# Design review of a nanobody against Staphylococcus ComK

The target was the Staphylococcus competence protein ComK, or possibly one domain of it.

Target sequence: MTPIAKLLYFKSVIGPENLTISQFTTHQFTYPSTINNTLHYFLETHQKSYTLQIKQARQILKIRKFVPIYVKKDIILFPLKTQRAPIQYYINAHMITGLKSQGPQTIIFFENGFHITN

Starting nanobody, numbered sequentially along the chain: QVQLQESGGGLVQAGGSLRLSCAASGTDFIIIYTGWYRQAPGKEREFVAAILIGDITRYADSVKGRFTISRDNAKNTVYLQMNSLKPEDTAVYYCAVLVYYAGSLSFDLYWGQGTQVTVSS

Here is the predicted structure of the unmutated complex.
């Protein structure tokens, strides 16, 4: 049986041209755009609007800055920056399988053993 | 700032039950993940069970069918119901809580101090 592809995170790749990696359990796809444009496109393919999702999340969570993005029940995306620079990740919290402390850092594990370090 | 309170451990006979609690308090964060890990003497800390935002639950294979994790959202408290306990479940159990701070776009991981669970044969 072929494993079902599930979105783990979007990752911004900074370079001469902005690229975004969409990391799935089974593969990754590189989109030739910024992470924000990639997110907007992704939301549109799920019949959602970035502006509306942000407005709704701010009202529900009482948070004024960056808020999580609800896409559907198994995709809730949390923006993460690992430096003071722009957002580096949108993490699907639904796919977190484990956690580990490594000094001052947190390692967040996803299905199939993929991880990021915060 | 997050503060964790753990409770519920102890000594129990094989086949018995215990219920662990992990309560998180504080402001300005969203709880993404609450789980338990356990560590027996001389072994590495291992995953036991977790409940994620959206009420998604995960269990280690060794505890499936015997342990149940649940959440009381009103109290920000997560419970681990441990049934049919075996001597090999003996360990220190640690609550792990991953929070998200929207103000800094970051996660932070908090660990409880640990609760001893001892299952006698």
């Amino acid at each position: 049986m072929t494993p079902i592809a599930k979105l783990l995170y979007f990752k911004s790749v900074i370079g001469p041209e902005n690229l975004t990696i969409s990391q799935f359990t089974t593969h990754q796809f590189t989109y030739p755009s910024t992470i924000n444009n990639t997110l907007h496109y992704f939301l549109e393919t799920h019949q959602k609007s970035y502006t509306l999702q942000i407005k709704q999340a701010r009202q529900i969570l009482k948070i004024r800055k960056f808020v999580p993005i609800y896409v559907k029940k198994d995709i809730i995306l949390f923006p993460l920056k690992t430096q003071r620079a722009p957002i580096q990740y949108y993490i699907n919290a639904h796919m977190i399988t484990g956690l580990k402390s490594q000094g001052p850092q947190t390692i967040i594990f996803f299905e199939n053993g993929f991880h990021i370090t915060n | 700032q997050v503060q964790l309170q753990e409770s519920g451990g102890g000594l129990v006979q094989a086949g018995g039950s215990l219920r662990l609690s992990c309560a998180a308090s504080g402001t300005d964060f969203i709880i993404i993940y609450t789980g338990w890990y356990r560590q027996a003497p001389g072994k590495e800390r291992e995953f036991v069970a977790a409940i994620l935002i959206g009420d998604i639950t995960r269990y280690a294979d060794s505890v499936k069918g015997r342990f149940t994790i649940s959440r009381d959202n009103a109290k920000n408290t997560v419970y681990l119901q441990m049934n049919s306990l075996k001597p090999e479940d003996t360990a220190v159990y640690y609550c792990a809580v991953l929070v998200y701070y929207a103000g800094s776009l970051s996660f932070d991981l908090y660990w409880g101090q640990g609760t001893q669970v001892t299952v006698s044969s």

All structures, and all verdicts on whether binding rose, fell or held, were computed rather than measured.

1. The first mutant was Y100Q+S106G, both in the binder's CDR3. Tyr100 had rested against the target's Phe78 and Pro79 and hydrogen-bonded to the Pro79 backbone, while Ser106 only grazed target Leu80. The predicted consequence was weaker binding, so the starting design remained the parent, the design on which further swaps were made. The mutant could not be placed reliably on the target. Losing the tyrosine ring seemed the likelier cause, although glycine may also have loosened the loop.

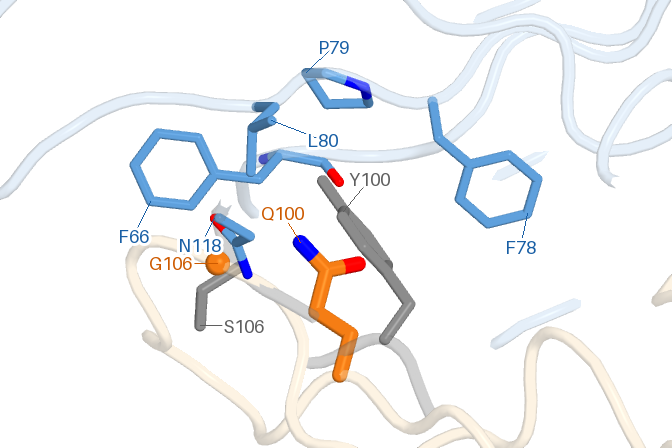
Y100Q+S106G near target Phe78, Pro79 and Leu80, with old side chains gray, new ones orange and target residues blue. Only one of the repeated predictions is pictured each time, with dashes for its possible hydrogen bonds; the text counts only contacts that most of the models share.

2. L52F+Y100M changed the same tyrosine together with Leu52 in CDR2, which had leaned on target His94. Following these swaps, the binder was expected to bind far less tightly than the parent. No dependable model of the complex emerged. Methionine is hydrophobic but offers neither a ring nor a hydroxyl, and phenylalanine may have been too bulky beside His94.

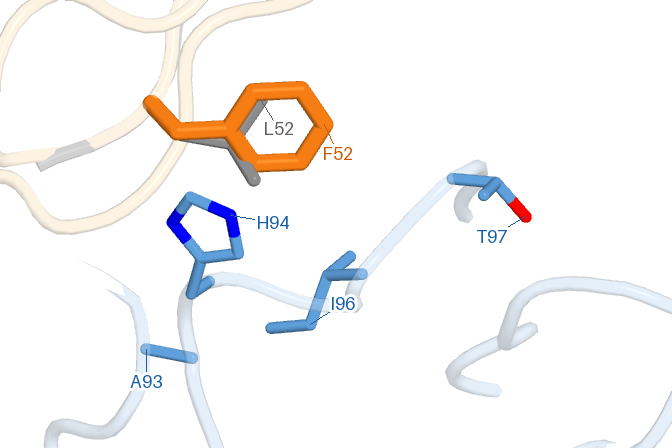
L52F laid onto the parent's pose, near target Ala93, His94 and Ile96.

3. L52Q+L105P replaced the leucine beside target His94 and another in CDR3. Leu105 had touched the target's Phe66, Pro79, Leu80, Lys81 and Ile87, and shared a backbone hydrogen bond with Lys81. The swaps left predicted binding about the same and were not kept. Gln52 bonded to the His94 backbone. Pro105 still touched Phe66, Leu80 and Lys81 but lost the backbone bond, as fits a residue with no amide hydrogen. New bonds, including one from binder Tyr100 to the Phe66 backbone, may have offset the losses.

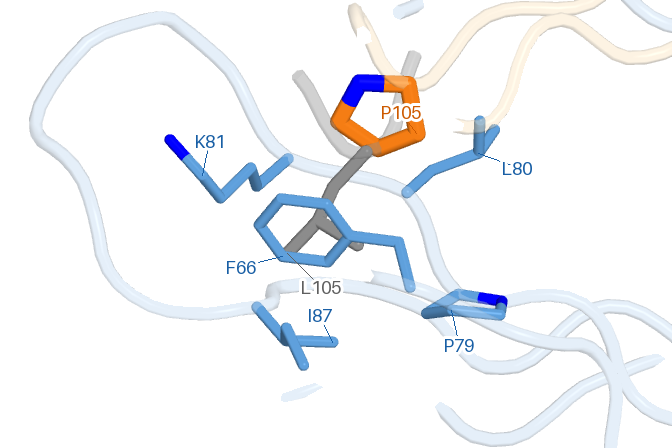
L105P among target Phe66, Leu80 and Lys81.

4. A102F+F107L altered two CDR3 residues. Ala102 had touched target Ile63, and Phe107 had sat among the target's Phe78, Ile91 and Ile108, with a backbone bond to Asn118. Predicted affinity improved greatly, and this mutant became the parent. Phe102 reached target Ile63 and Lys65, while Leu107 met Leu80, Ile108 and Asn118 and kept the bond. The binder's Ile53 also gained a backbone bond to target His94. Fuller coverage near Ile63 or a better-seated loop could explain the gain, but neither swap was tested alone.

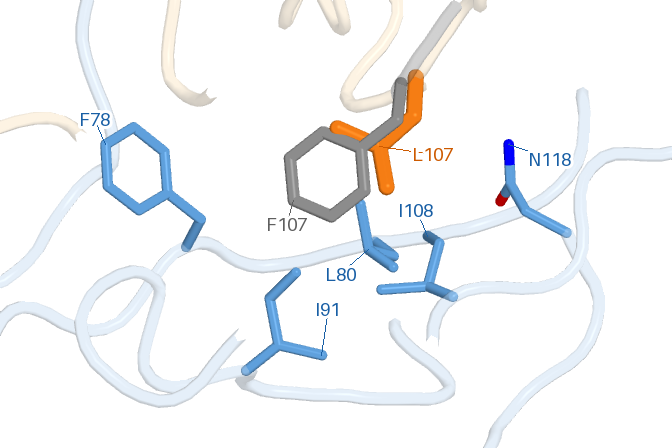
F107L near target Phe78, Leu80, Ile91 and Ile108.

5. L98I+Y100F+S104Y also fell within CDR3. Leu98 had touched target Leu99, Tyr100 had lain against target Phe78, Pro79 and Leu80, and Ser104 had brushed target Lys81. The modelled result was much weaker binding. Ile98 and Phe100 kept those nonpolar contacts, but the hydrogen bond to the Pro79 backbone disappeared, and Tyr104 found no stable partner. Removing the hydroxyl at 100 may have left a backbone group unsatisfied, though the other swaps could have contributed.

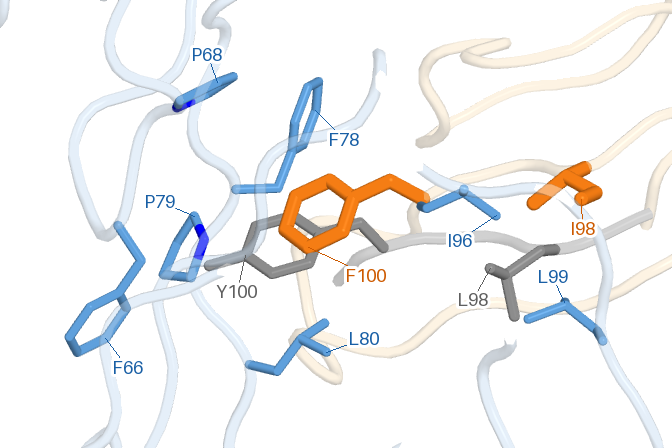
L98I+Y100F near target Phe78, Pro79, Leu80 and Leu99.

6. Y33M+S104Y repeated the swap beside target Lys81 and changed Tyr33 in CDR1, which had covered the target's Ile96, Gly98 and Leu99. After this pair, the binder was predicted to hold the target far less tightly. Met33 reached only Leu99, Tyr104 hardly met Lys81, and binder Ile53 lost its bond to target His94. Reduced coverage may have mattered, but S104Y had now appeared in two large losses, adding bulk with little contact in return.

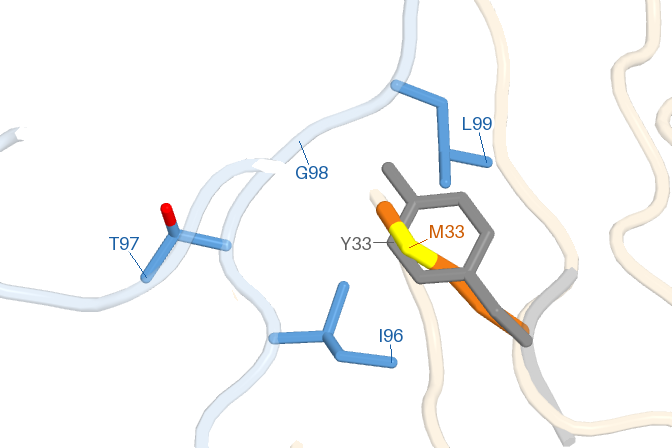
Y33M beside the target stretch from Ile96 to Leu99.

7. L98W+Y100L enlarged the binder residue touching target Leu99 and replaced the tyrosine bonded to target Pro79. This made the binder much less potent in the prediction, with no trustworthy pose to inspect. Tryptophan may have crowded its site, and leucine could not supply the tyrosine's hydrogen bond. Every mutant lacking Tyr100 had fared worse, though always with another swap present.

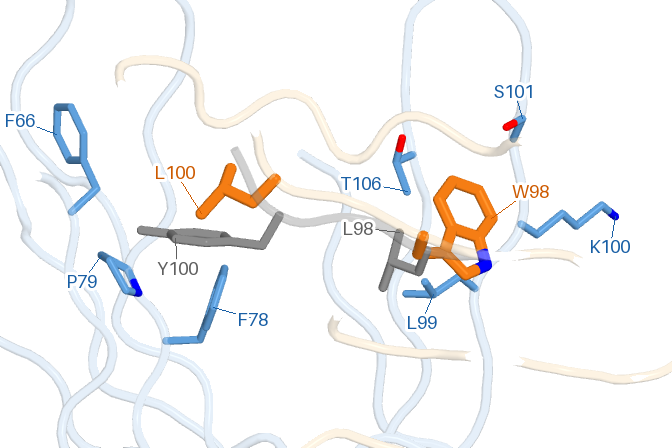
L98W+Y100L near target Phe78, Pro79 and Leu99.

8. Y33K+S106H replaced the binder's ring over target Ile96, Gly98 and Leu99, and a serine at the fringe of target Leu80 and Lys81. Computed affinity stayed about as it was, and the parent was retained. Lys33 hydrogen-bonded to the Ile96 backbone, while His106 remained peripheral. CDR2 gained contacts with the target's Lys73, Asp74 and Ile76 but lost some with Ile96. A ring at 33 thus seemed dispensable when a long polar side chain could bond to the target's backbone instead.

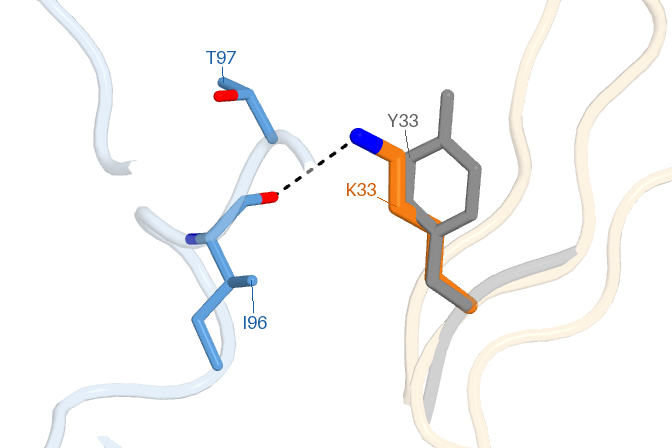
Y33K near target Ile96 and Thr97, with the parent laid onto the mutant's pose.

9. I30Y+L52V+L105E changed a residue in each CDR. In the parent, Ile30 touched target Phe78, Leu52 touched target His94 and Ile96, and Leu105 lay against target Pro79 and Lys81. The predicted effect was a large loss of binding. Yet Tyr30 added contact with target Leu61, and Glu105 kept the backbone bond to Lys81 and formed a salt bridge with it. The shorter Val52 nearly lost touch with the target, which may have hurt, but the contacts did not readily explain so large a drop.

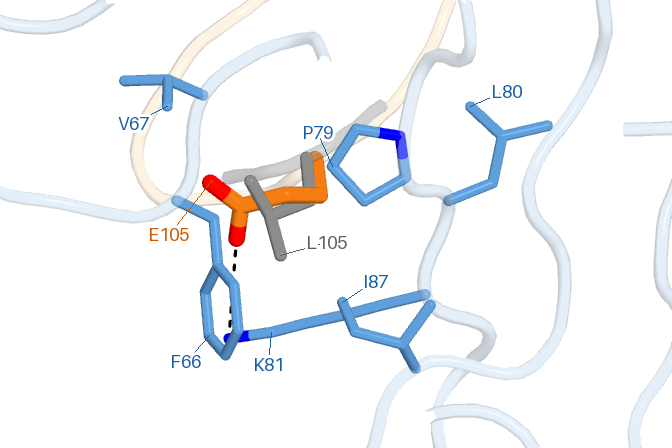
L105E among target Phe66, Pro79, Leu80 and Lys81.

10. I32V+L98F trimmed the binder's Ile32, which had rested on target Phe78 and Ala93, and enlarged Leu98 opposite target Leu99. With these swaps, binding was expected to be far looser, and the model settled on no convincing arrangement. Valine may have left a gap, or phenylalanine may have overfilled a space suited to leucine.

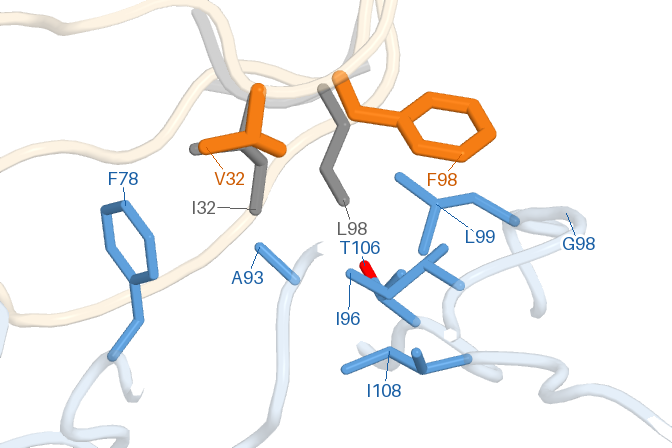
I32V+L98F near target Phe78, Ala93 and Leu99.

11. Y33T+L107Y shortened the binder residue over target Ile96, Gly98 and Leu99, and replaced the leucine against target Leu80, Ile108 and Asn118. The pair rendered the nanobody a much weaker predicted binder, and its placement was uncertain. Threonine probably lacked the reach of tyrosine or lysine at 33, while Tyr107 may have pushed a hydroxyl into largely nonpolar surroundings.

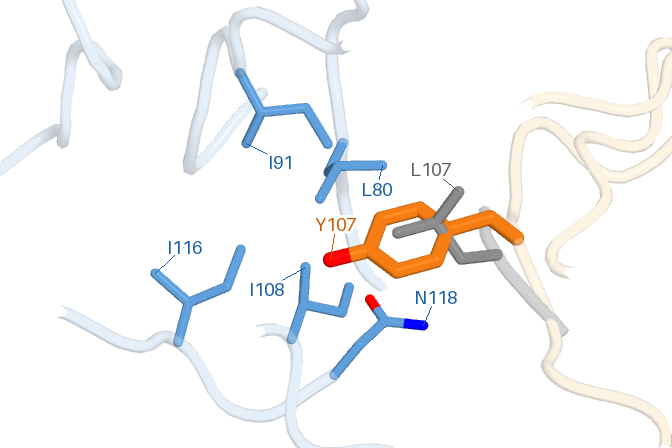
L107Y laid onto the parent's pose, near target Leu80, Ile91 and Ile108.

12. Y33R+L109E put charges in place of that same tyrosine and of Leu109 in CDR3, which had touched the target's Leu99 and Thr106. Predicted affinity improved, and this mutant became the parent. Arg33 lay against target Thr97 and bonded to its backbone, and Glu109 did likewise with Leu99, whose bond to framework Tyr37 was lost. Neither new residue formed a salt bridge with the target. Their value more likely lay in pairing with backbone groups along this strand.

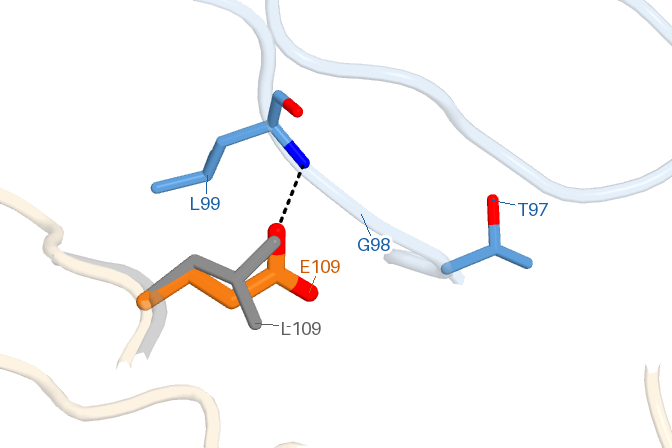
L109E near target Thr97, Gly98 and Leu99, with the parent laid onto the mutant's pose.

13. L105G+D108Y removed the binder side chain then touching target Phe66, Leu80, Lys81 and Ile87, and changed Asp108, which only skimmed target Leu99. Modelled binding held roughly steady, and the parent stayed. Gly105 preserved the backbone bond to Lys81, Tyr108 remained marginal, and binder Tyr100 gained a bond to the Phe66 backbone. As in the proline mutant, the leucine side chain appeared to matter less than its broad contact suggested.

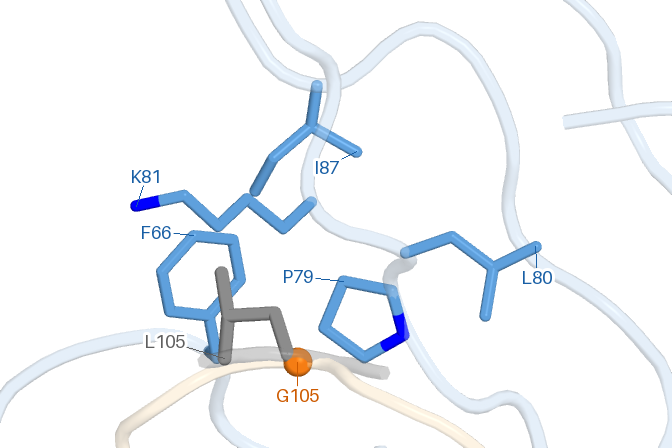
L105G near target Phe66, Leu80, Lys81 and Ile87.

14. G54T+F102P+L105G combined that glycine swap with changes to Gly54 in CDR2, which had no lasting target contact, and Phe102, then against the target's Leu61, Ile63 and Pro68. Following these swaps, the binder was predicted to bind more tightly and became the parent. Thr54 touched target Lys73 and Ile76 and bonded to the Lys73 backbone. Pro102 kept only Ile63, Gly105 kept its backbone bond, and binder Tyr100 again bonded to target Phe66. The gain may have come from the new CDR2 foothold, from proline stiffening CDR3, or both.

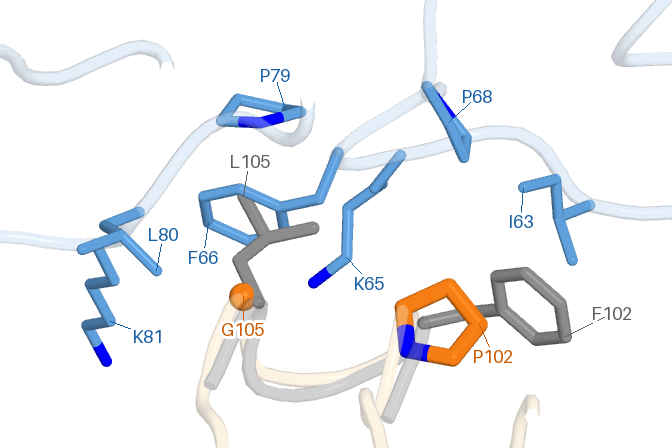
F102P+L105G near target Ile63, Phe66, Pro68 and Lys81.

15. I56A+L107F shortened the binder's Ile56, which had touched target Lys73 and His94, and restored phenylalanine where Leu107 met target Leu80, Ile91, Leu99 and Ile108. This made the binder more potent in the prediction, and both swaps were carried forward. Phe107 kept those partners and added target Phe78 and Ile96. Ala56 scarcely reached His94, while binder Thr54 moved its hydrogen bond from Lys73 to His94. The ring probably filled the hydrophobic site more fully. Since the reverse swap had accompanied an earlier gain, either the preference depended on context or the partner swaps drove the results.

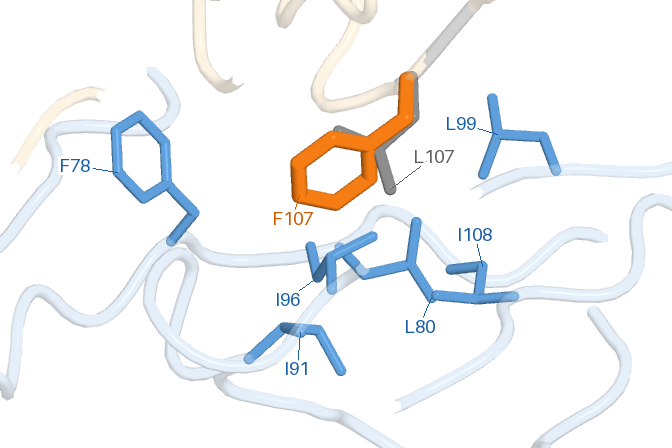
L107F among target Phe78, Leu80, Ile91, Ile96, Leu99 and Ile108.

16. R58Y+P102Y+F107M replaced that ring, the proline against target Ile63, and Arg58 in CDR2, which had a hydrogen bond to target His94 and a salt bridge with target Glu111. Computed affinity fell sharply, and the parent stood. Tyr58 offered only a hydrogen bond to Glu111, Tyr102 still touched Ile63, and Met107 lost target Phe78 and Ile108. Binder Glu109 also lost its bond to target Leu99. The missing charge pair and poorer hydrophobic filling were both plausible causes.

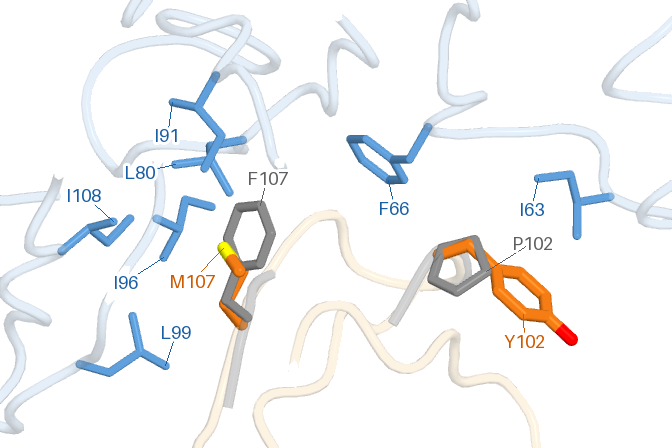
P102Y+F107M near target Ile63, Leu80, Ile91 and Ile108.

The best design overall was mutant 15, predicted to bind far better than the start and with a confidently modelled interface. Its net swaps were Y33R+G54T+I56A+A102P+L105G+L109E.

Final sequence: QVQLQESGGGLVQAGGSLRLSCAASGTDFIIIRTGWYRQAPGKEREFVAAILITDATRYADSVKGRFTISRDNAKNTVYLQMNSLKPEDTAVYYCAVLVYYPGSGSFDEYWGQGTQVTVSS

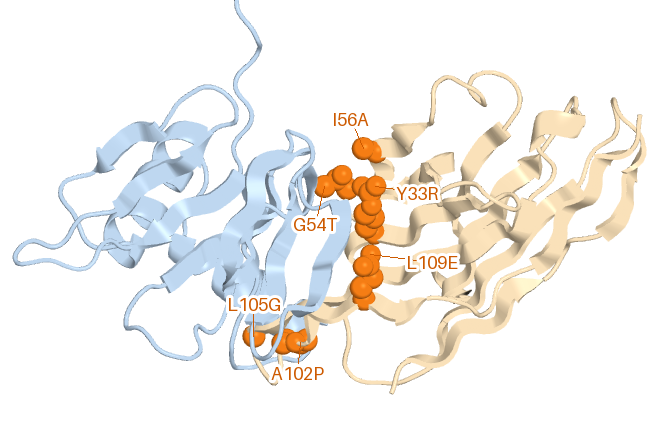
The final complex, with the target pale blue, the binder pale orange and side chains that differ from the start as orange spheres.

The predictions favored a hydrophobic center bordered by hydrogen bonds to the target's backbone, although swaps always came in groups and individual roles remained inferences. At the center, binder Tyr100 supplied a ring against target Phe78 and Pro79 and a hydroxyl for backbone bonding. Position 107 favored phenylalanine or leucine in the site around target Leu80, Ile91 and Ile108, with phenylalanine in the best design. The binder's aliphatic Ile30, Ile32 and Leu98 completed this surface.

Around it, the predictions favored long polar side chains, Arg33 and Glu109, along the target strand from Thr97 to Leu99. They also favored Thr54 beside target His94, and retaining Arg58 opposite target Glu111. Proline or phenylalanine served at 102 against target Ile63, and glycine sufficed at 105 for the backbone bond to target Lys81.

The changes to avoid, on these predictions, were replacing Tyr100, altering Leu98, placing tyrosine at 104, and placing tyrosine or methionine at 107. Methionine or threonine at 33 and phenylalanine or valine at 52 also appeared only in much weaker mutants, as did Glu105 despite its added salt bridge.